Scientist: The target is the TrpR-like protein YerC/YecD from Ruminococcus, with this sequence: MKKERQNADQEALFEAILTLRSPEECYAFFKDLCTYQELNAMAQRLQVAKMLHSGHVFHEIVEETGASTATISRVNRAIKDGCDGYQIIFDRTESPEPPKE

The starting minibinder is: HSFYKISEEVAKELMDLFYDLMDYLDENYDDPAIDNFLNQAGIAIIYGDELGESYDREALESAYNDLAAVIEAAGDEEALAMAEELLDAIKAQ

A model of the two together, with the target as the first chain:
Amino acid sequence: MKKERQNADQEALFEAILTLRSPEECYAFFKDLCTYQELNAMAQRLQVAKMLHSGHVFHEIVEETGASTATISRVNRAIKDGCDGYQIIFDRTESPEPPKE
Amino acid sequence: HSFYKISEEVAKELMDLFYDLMDYLDENYDDPAIDNFLNQAGIAIIYGDELGESYDREALESAYNDLAAVIEAAGDEEALAMAEELLDAIKAQ
Repeated sequence: MKKERQNADQEALFEAILTLRSPEECYAFFKDLCTYQELNAMAQRLQVAKMLHSGHVFHEIVEETGASTATISRVNRAIKDGCDGYQIIFDRTESPEPPKE
Repeated sequence: HSFYKISEEVAKELMDLFYDLMDYLDENYDDPAIDNFLNQAGIAIIYGDELGESYDREALESAYNDLAAVIEAAGDEEALAMAEELLDAIKAQ
């Protein structure tokens, strides 16, 4: 019961995110939804993921992002053995063709 | 450079233990002692392998003791065994 409601709540969040159509709309929604620290942490994890994907080593990533080794290790684990969520983003941002057509 | 291959194999084993513990703790706990220990352990495994720098043994042991107290309060013998195994493997280097 509680777990089924939590899954439905997560799906509702994902559906809301999928309606966003611009960086301005994303900023407005995530700024209202998240604390400053939560939003910065998510942005930092994405930057770490981009640097790992580009072949940077851990100490370069620490210097550039300020992320802890625990954070970098978690992102690295997710890239290598996770749900391929970062790969979806990399494929769409590195593709020469627009994905919506 | 004959010892570097042994060191690289040990580093890979340490990272496997590290990731197993990290996944378990992240799924079952929410405490700052987790990140404190994982940061020190990661420095010992990752930076030592990349930069040739030694880790701060006292900081690692202090972070372990704080984490172990959290795990012991939860009565989680499996997590404690995993954390001890990782710490002992790091210190054996």

Every structure and effect on binding here is a model's prediction, not a measurement.

What does I43->S/M82->L do, in the binder's helices 2 and 4?

Colleague: It is predicted to stabilize the complex greatly and becomes the current lead. Binder I43 only grazes target T69, whereas serine's hydroxyl hydrogen-bonds to it. Binder E50 also settles against target V57 and F58, bonding to the F58 backbone. Position 82 has no lasting target contact either way, so serine seems the likelier contributor, though the swaps aren't separated.

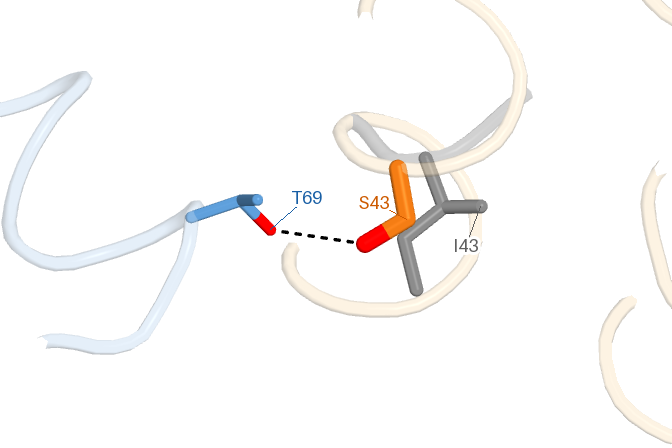
I43->S beside target T69, with the old side chain gray, the new one orange and the target blue. The close-ups each come from a single predicted structure, whose polar contacts are dashed; the discussion ignores those that don't recur across predictions.

Scientist: What about N39->F/E50->Y, both in helix 2?

Colleague: That mutant underperforms badly in silico. In the current lead, N39 hydrogen-bonds with target S68, T69 and A70, while E50 bonds to the backbone of target F58 and H59 and to the H59 side chain. Bulky aromatic rings probably can't reproduce those polar links, but the model finds no reliable placement for the mutant.

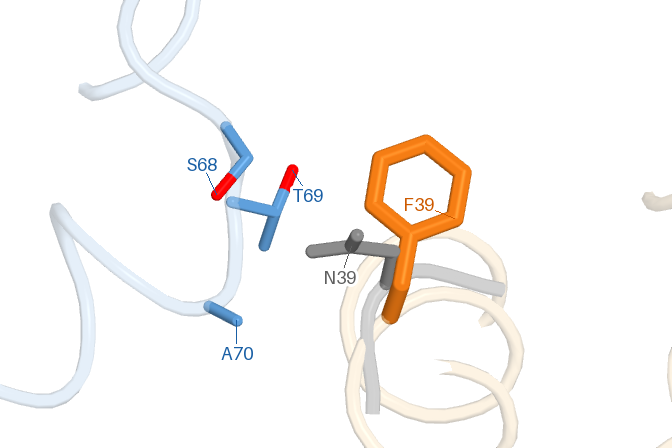
N39->F with target S68, T69 and A70.

Scientist: And D26->S/L38->V/E50->L, across helices 1 and 2?

Colleague: Those swaps are expected to reduce affinity sharply. Serine lacks the charge for D26's salt bridge to target R74, and leucine's side chain can't make E50's hydrogen bonds. Binder L38 only brushes the target beforehand. The new arrangement is uncertain, so blaming the lost acids is an inference.

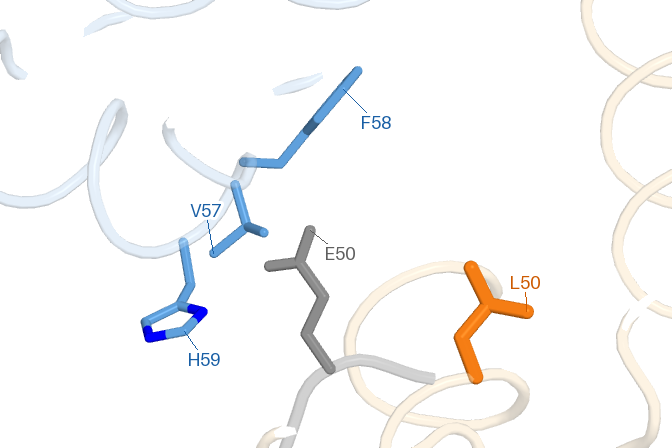
E50->L overlaid on the current lead's pose, near target V57, F58 and H59.

Scientist: How does S43->I/I71->L fare, restoring the original residue at 43?

Colleague: It is predicted to destabilize the complex, so S43 stays for now. The hydrogen bond to target T69 goes, as do the bonds from binder N39 to target S68 and from binder E50 to target H59. Serine may support its neighbours in this setting, though the swap at 71, off the interface in helix 3, could also matter.

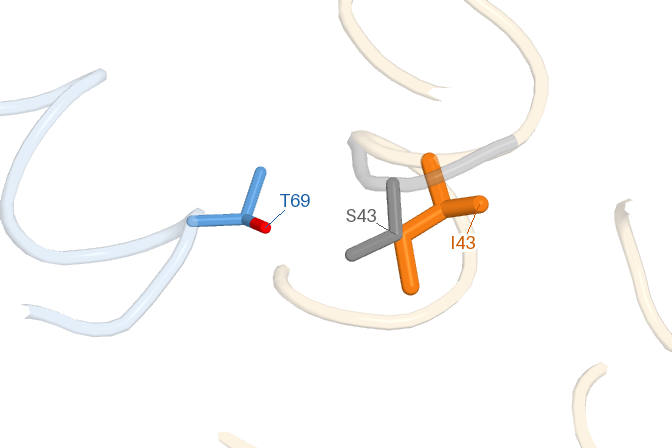
S43->I next to target T69.

Scientist: What happens with N39->L/E50->W?

Colleague: In silico, it falls far behind the current lead. Leucine is about asparagine's size but has no side-chain amide, and tryptophan puts a large ring where a carboxylate accepts hydrogen bonds. No dependable complex emerges, which suggests that hydrophobic bulk is a poor substitute at one or both sites.

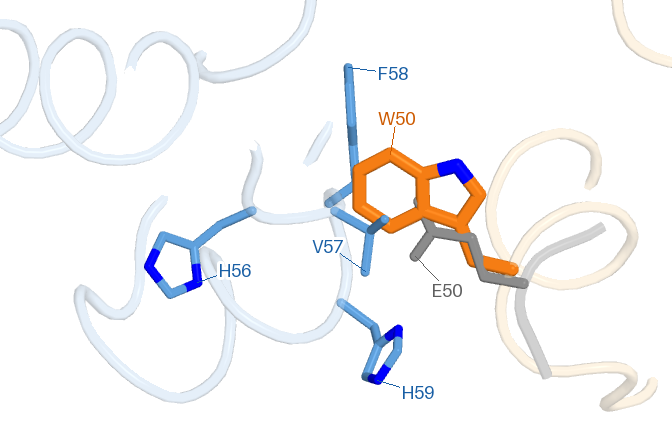
E50->W placed on the current lead's pose, with target H56, V57, F58 and H59.

Scientist: Suppose the side chains get smaller, with Y19->T/N39->S?

Colleague: That is expected to reduce affinity. Y19, in binder helix 1, rests against target S73 and R77 and hydrogen-bonds to N76; threonine keeps only the R77 contact. Binder S39 retains a backbone hydrogen bond to target T69 but loses the links to S68 and A70. Binder M22 also leaves target R77, although S43 gains a backbone bond to target T69. The shorter residues seem to lack reach.

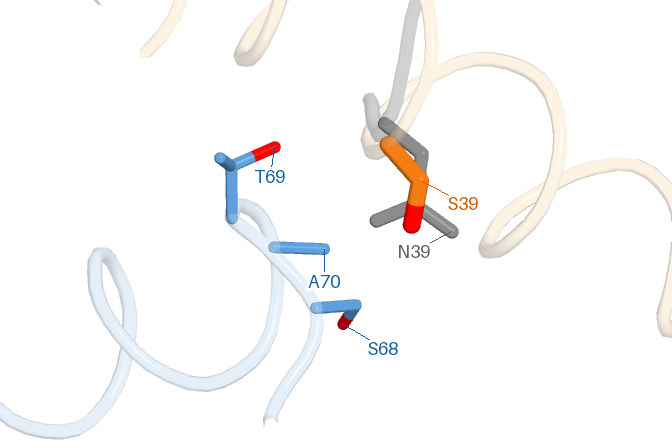
N39->S alongside target S68, T69 and A70.

Scientist: What does the model make of D26->M/L51->M?

Colleague: The pair is predicted to destabilize the complex severely. In the current lead, D26 pairs with target R74, and L51 in helix 2 leans on target H59. Methionine keeps 51 hydrophobic but removes the charge at 26, so I suspect the salt bridge. The mutant's position is too uncertain to confirm that.

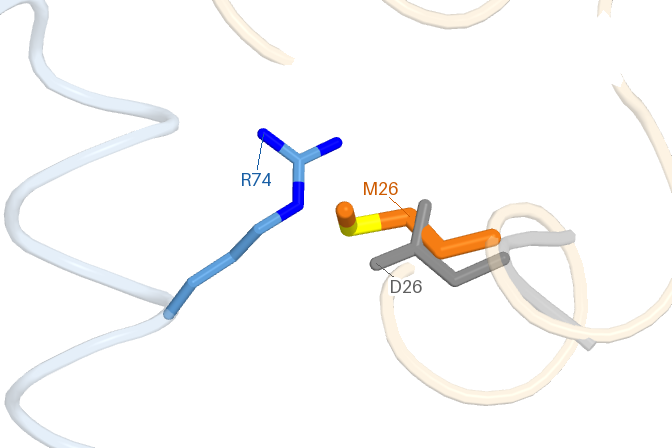
D26->M superimposed on the current lead's pose, beside target R74.

Scientist: And F18->L/S43->I/I46->M, in helices 1 and 2?

Colleague: This mutant outperforms the current lead in silico and takes its place. L18 only skims target S73, where phenylalanine sits snugly, and I43 gives up serine's bond to target T69. M46 lies against target F58, as isoleucine does. Elsewhere, binder M15 now meets target F58 and binder L38 meets target A70, while N39 trades its bonds to target S68 and A70 for one to the T69 backbone.

Flexible methionine may let the helices seat better, but no swap can be credited alone. Serine at 43 is evidently dispensable here.

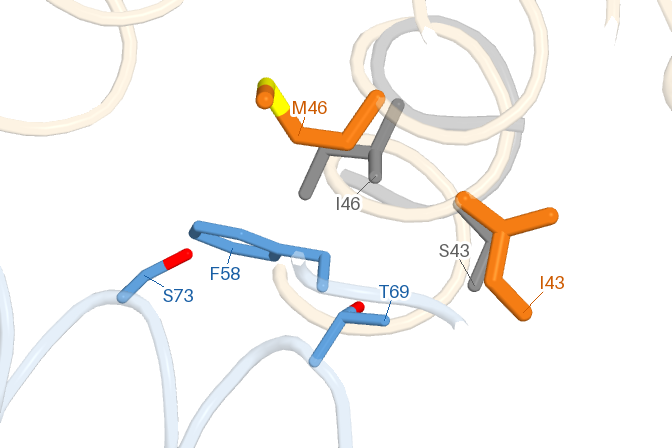
I46->M and S43->I with target F58, T69 and S73.

Scientist: What about Y47->I/E50->D, a turn apart in helix 2?

Colleague: It is expected to reduce affinity greatly. Binder Y47 lies against target H59, and isoleucine removes that aromatic surface. Aspartate keeps E50's charge but is a carbon shorter, perhaps too short to reach the target backbone. Without a trustworthy structure, either explanation remains open.

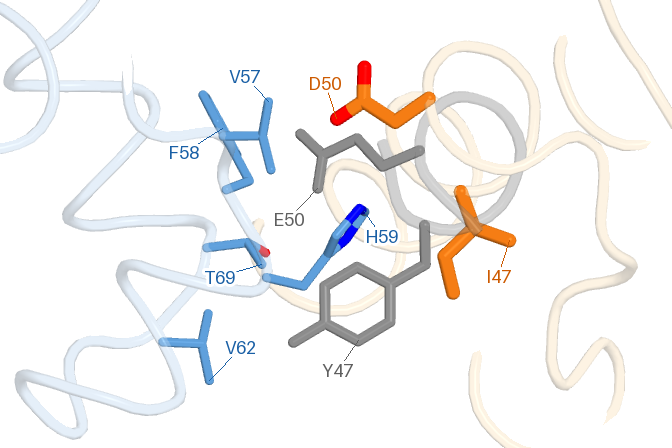
E50->D and Y47->I among target V57, F58, H59, V62 and T69.

Scientist: How does adding charges with Y19->R/L38->E turn out?

Colleague: It underperforms by a wide margin in silico. Arginine replaces a ring that lies on target R77, potentially setting like charges together. Glutamate replaces a leucine touching target A70, whose methyl group offers a charge no partner. Both are plausible penalties, though the model can't place this binder with confidence.

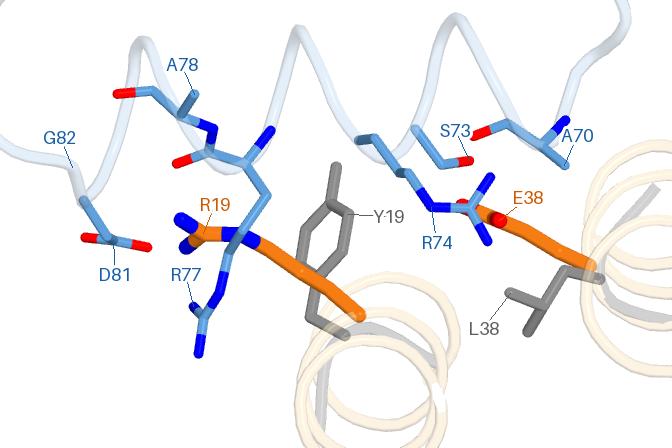
Y19->R and L38->E laid over the current lead's pose, with target residues including A70, S73, R74 and R77.

Scientist: And D23->N/L38->M/E50->D?

Colleague: Together they are predicted to destabilize the complex strongly. Each looks conservative, yet asparagine removes the charge that D23, in helix 1, offers target R77. Methionine reshapes the side chain facing target A70, and aspartate again shortens position 50. The binding geometry is unresolved, so I can't divide the blame.

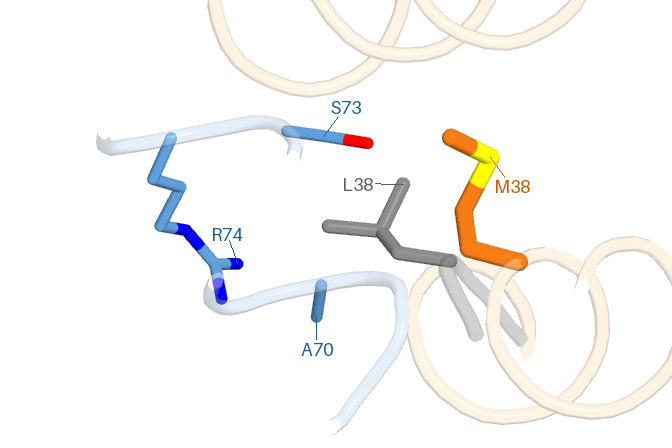
L38->M near target A70, S73 and R74.

Scientist: What comes of L18->I/G42->E/E50->Q?

Colleague: A large drop in affinity is expected. Binder L18 and G42 have only glancing contact with target S73 and T69, respectively. Glutamate may crowd the space that glycine leaves on helix 2, while glutamine keeps E50's length without its charge. There is no convincing pose to check either idea against.

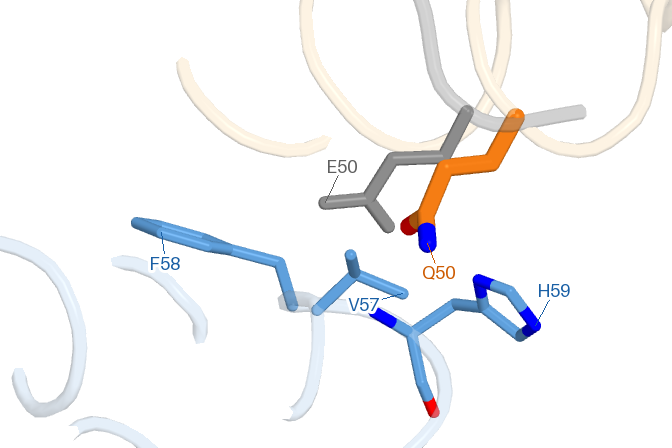
E50->Q mapped onto the current lead's pose, with target V57, F58 and H59.

Scientist: What if the combination is Y19->H/E50->Q?

Colleague: That also underperforms heavily in silico. Histidine is shorter than tyrosine and may miss target N76, and neutral glutamine should accept hydrogen bonds less strongly than glutamate. Weakening two separate patches could explain why the model settles on no clear binding mode.

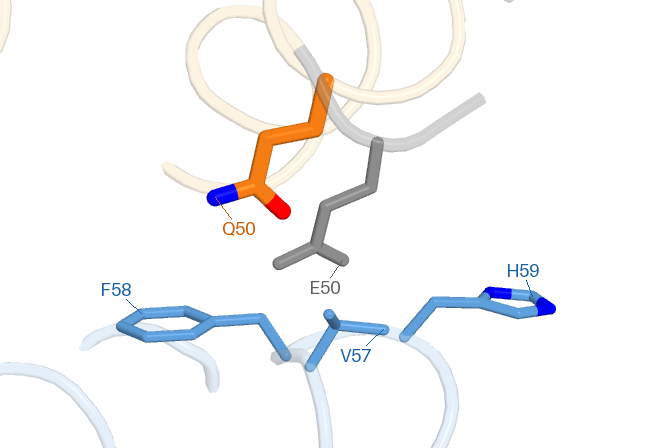
E50->Q beside target V57, F58 and H59.

Scientist: How about L38->E/M46->W, along helix 2?

Colleague: Predicted stability of the complex falls steeply. Glutamate again brings charge to the nonpolar contact with target A70, and rigid tryptophan may not fit where methionine meets target F58. That reasoning rests on the current lead, since the mutant's contacts can't be read reliably.

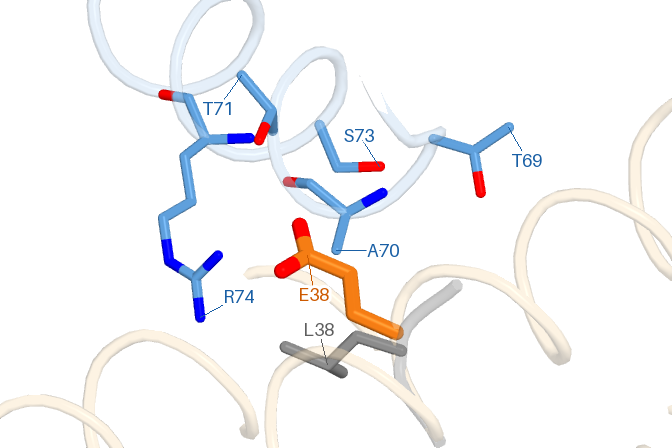
L38->E set on the current lead's pose, among target T69, A70, T71, S73 and R74.

Scientist: And D16->H/E50->Q/L51->I?

Colleague: These swaps are expected to reduce affinity, though less drastically than the other Q50 combinations. Q50 still touches target V57 and bonds to the F58 backbone, but loses its packing against F58 and its bonds to H59. Binder I51 keeps touching target H59, and position 16 in helix 1 stays off the interface. Binder Y47 gains contact with target F58 as M15 loses it, and binder M22 leaves target S73. Glutamine appears to do only part of glutamate's job.

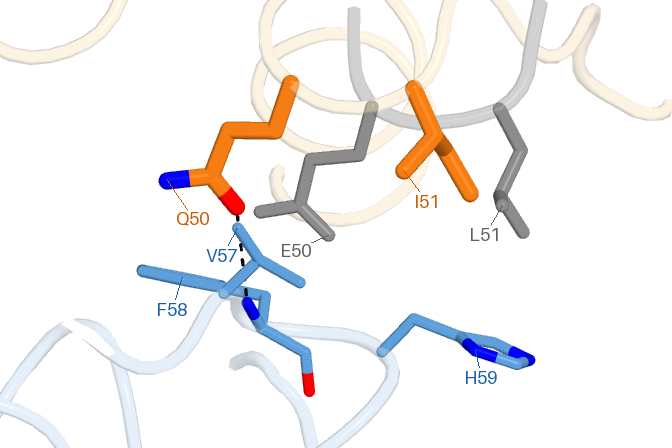
E50->Q and L51->I with target V57, F58 and H59.

Scientist: What does D49->Y/S54->G do, in helix 2 and the following loop?

Colleague: It is expected to enhance affinity, and this mutant becomes the current lead. Neither position holds a steady contact with the target before or after, so the contacts don't explain the gain. An effect on the binder's own shape or charge is possible.

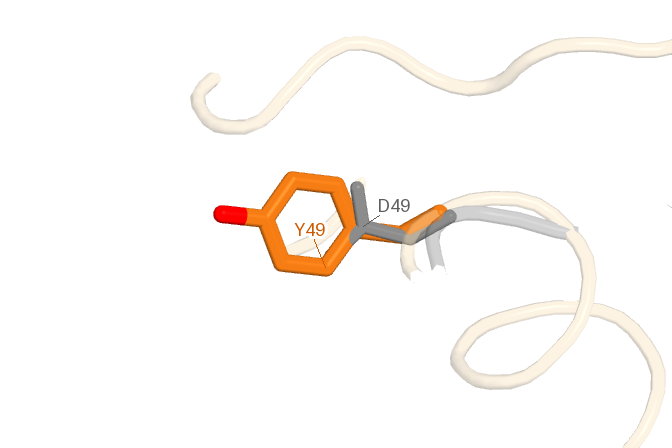
D49->Y, with no target residue near enough to draw.

Scientist: And M15->I/M22->Y, both in helix 1?

Colleague: The mutant is predicted to destabilize the complex greatly, leaving the current lead in place. Binder M15 touches target F58, while M22 nestles among target S73, R74 and R77. Branched isoleucine and bulky tyrosine may fit those spaces less well than flexible methionine, though the model offers no firm arrangement for them.

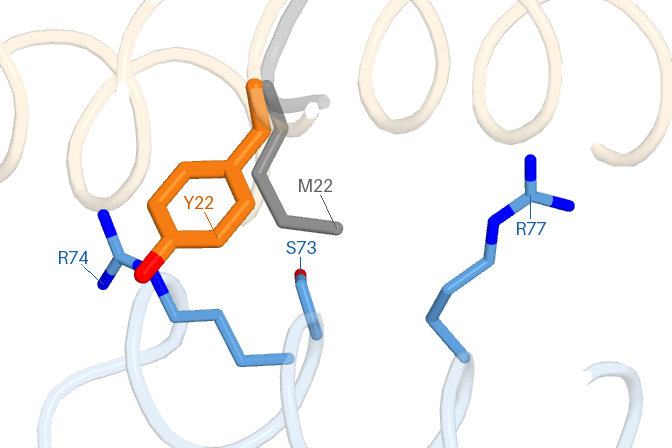
M22->Y overlaid on the current lead's pose, with target S73, R74 and R77.

Scientist: Which design comes out best overall?

Colleague: The one carrying F18->L/I46->M/D49->Y/S54->G/M82->L, with position 43 back at isoleucine. It far outperforms the starting binder in silico, and its interface is predicted with confidence.

Its sequence is: HSFYKISEEVAKELMDLLYDLMDYLDENYDDPAIDNFLNQAGIAIMYGYELGEGYDREALESAYNDLAAVIEAAGDEEALALAEELLDAIKAQ

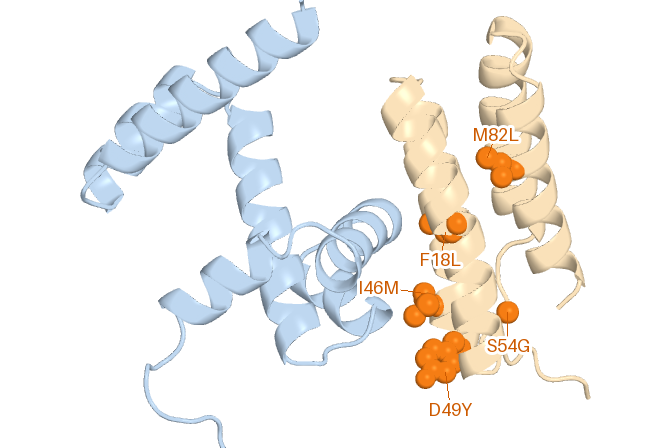
The whole final complex, with the target pale blue, the binder pale orange and side chains that differ from the start as orange spheres.

Scientist: So what does this target want from a binder?

Colleague: The predictions favor covering three patches. At the target's arginines, they favor acids: binder D23 pairs with R77, and binder D26 and D35 with R74. Alongside these, binder Y19 and M22 provide packing around target S73 and R77, with the tyrosine also bonding to target N76.

At target S68 to A70, they favor a hydrogen-bonding asparagine at binder position 39 and a nonpolar leucine at 38. Position 43 can be serine or isoleucine, depending on the surrounding swaps.

At target V57 to H59, they favor glutamate at binder position 50, apparently for both its reach and its charge, surrounded by hydrophobic or aromatic side chains from binder M15, M46, Y47 and L51.

They argue against replacing binder E50, N39 or Y19, neutralizing the acids facing the arginines, putting charge at 38, or adding large rings at 22 or 46. All those changes come bundled with others, so each warning is an inference. The most consistent concerns E50: every mutant that replaces it underperforms in silico.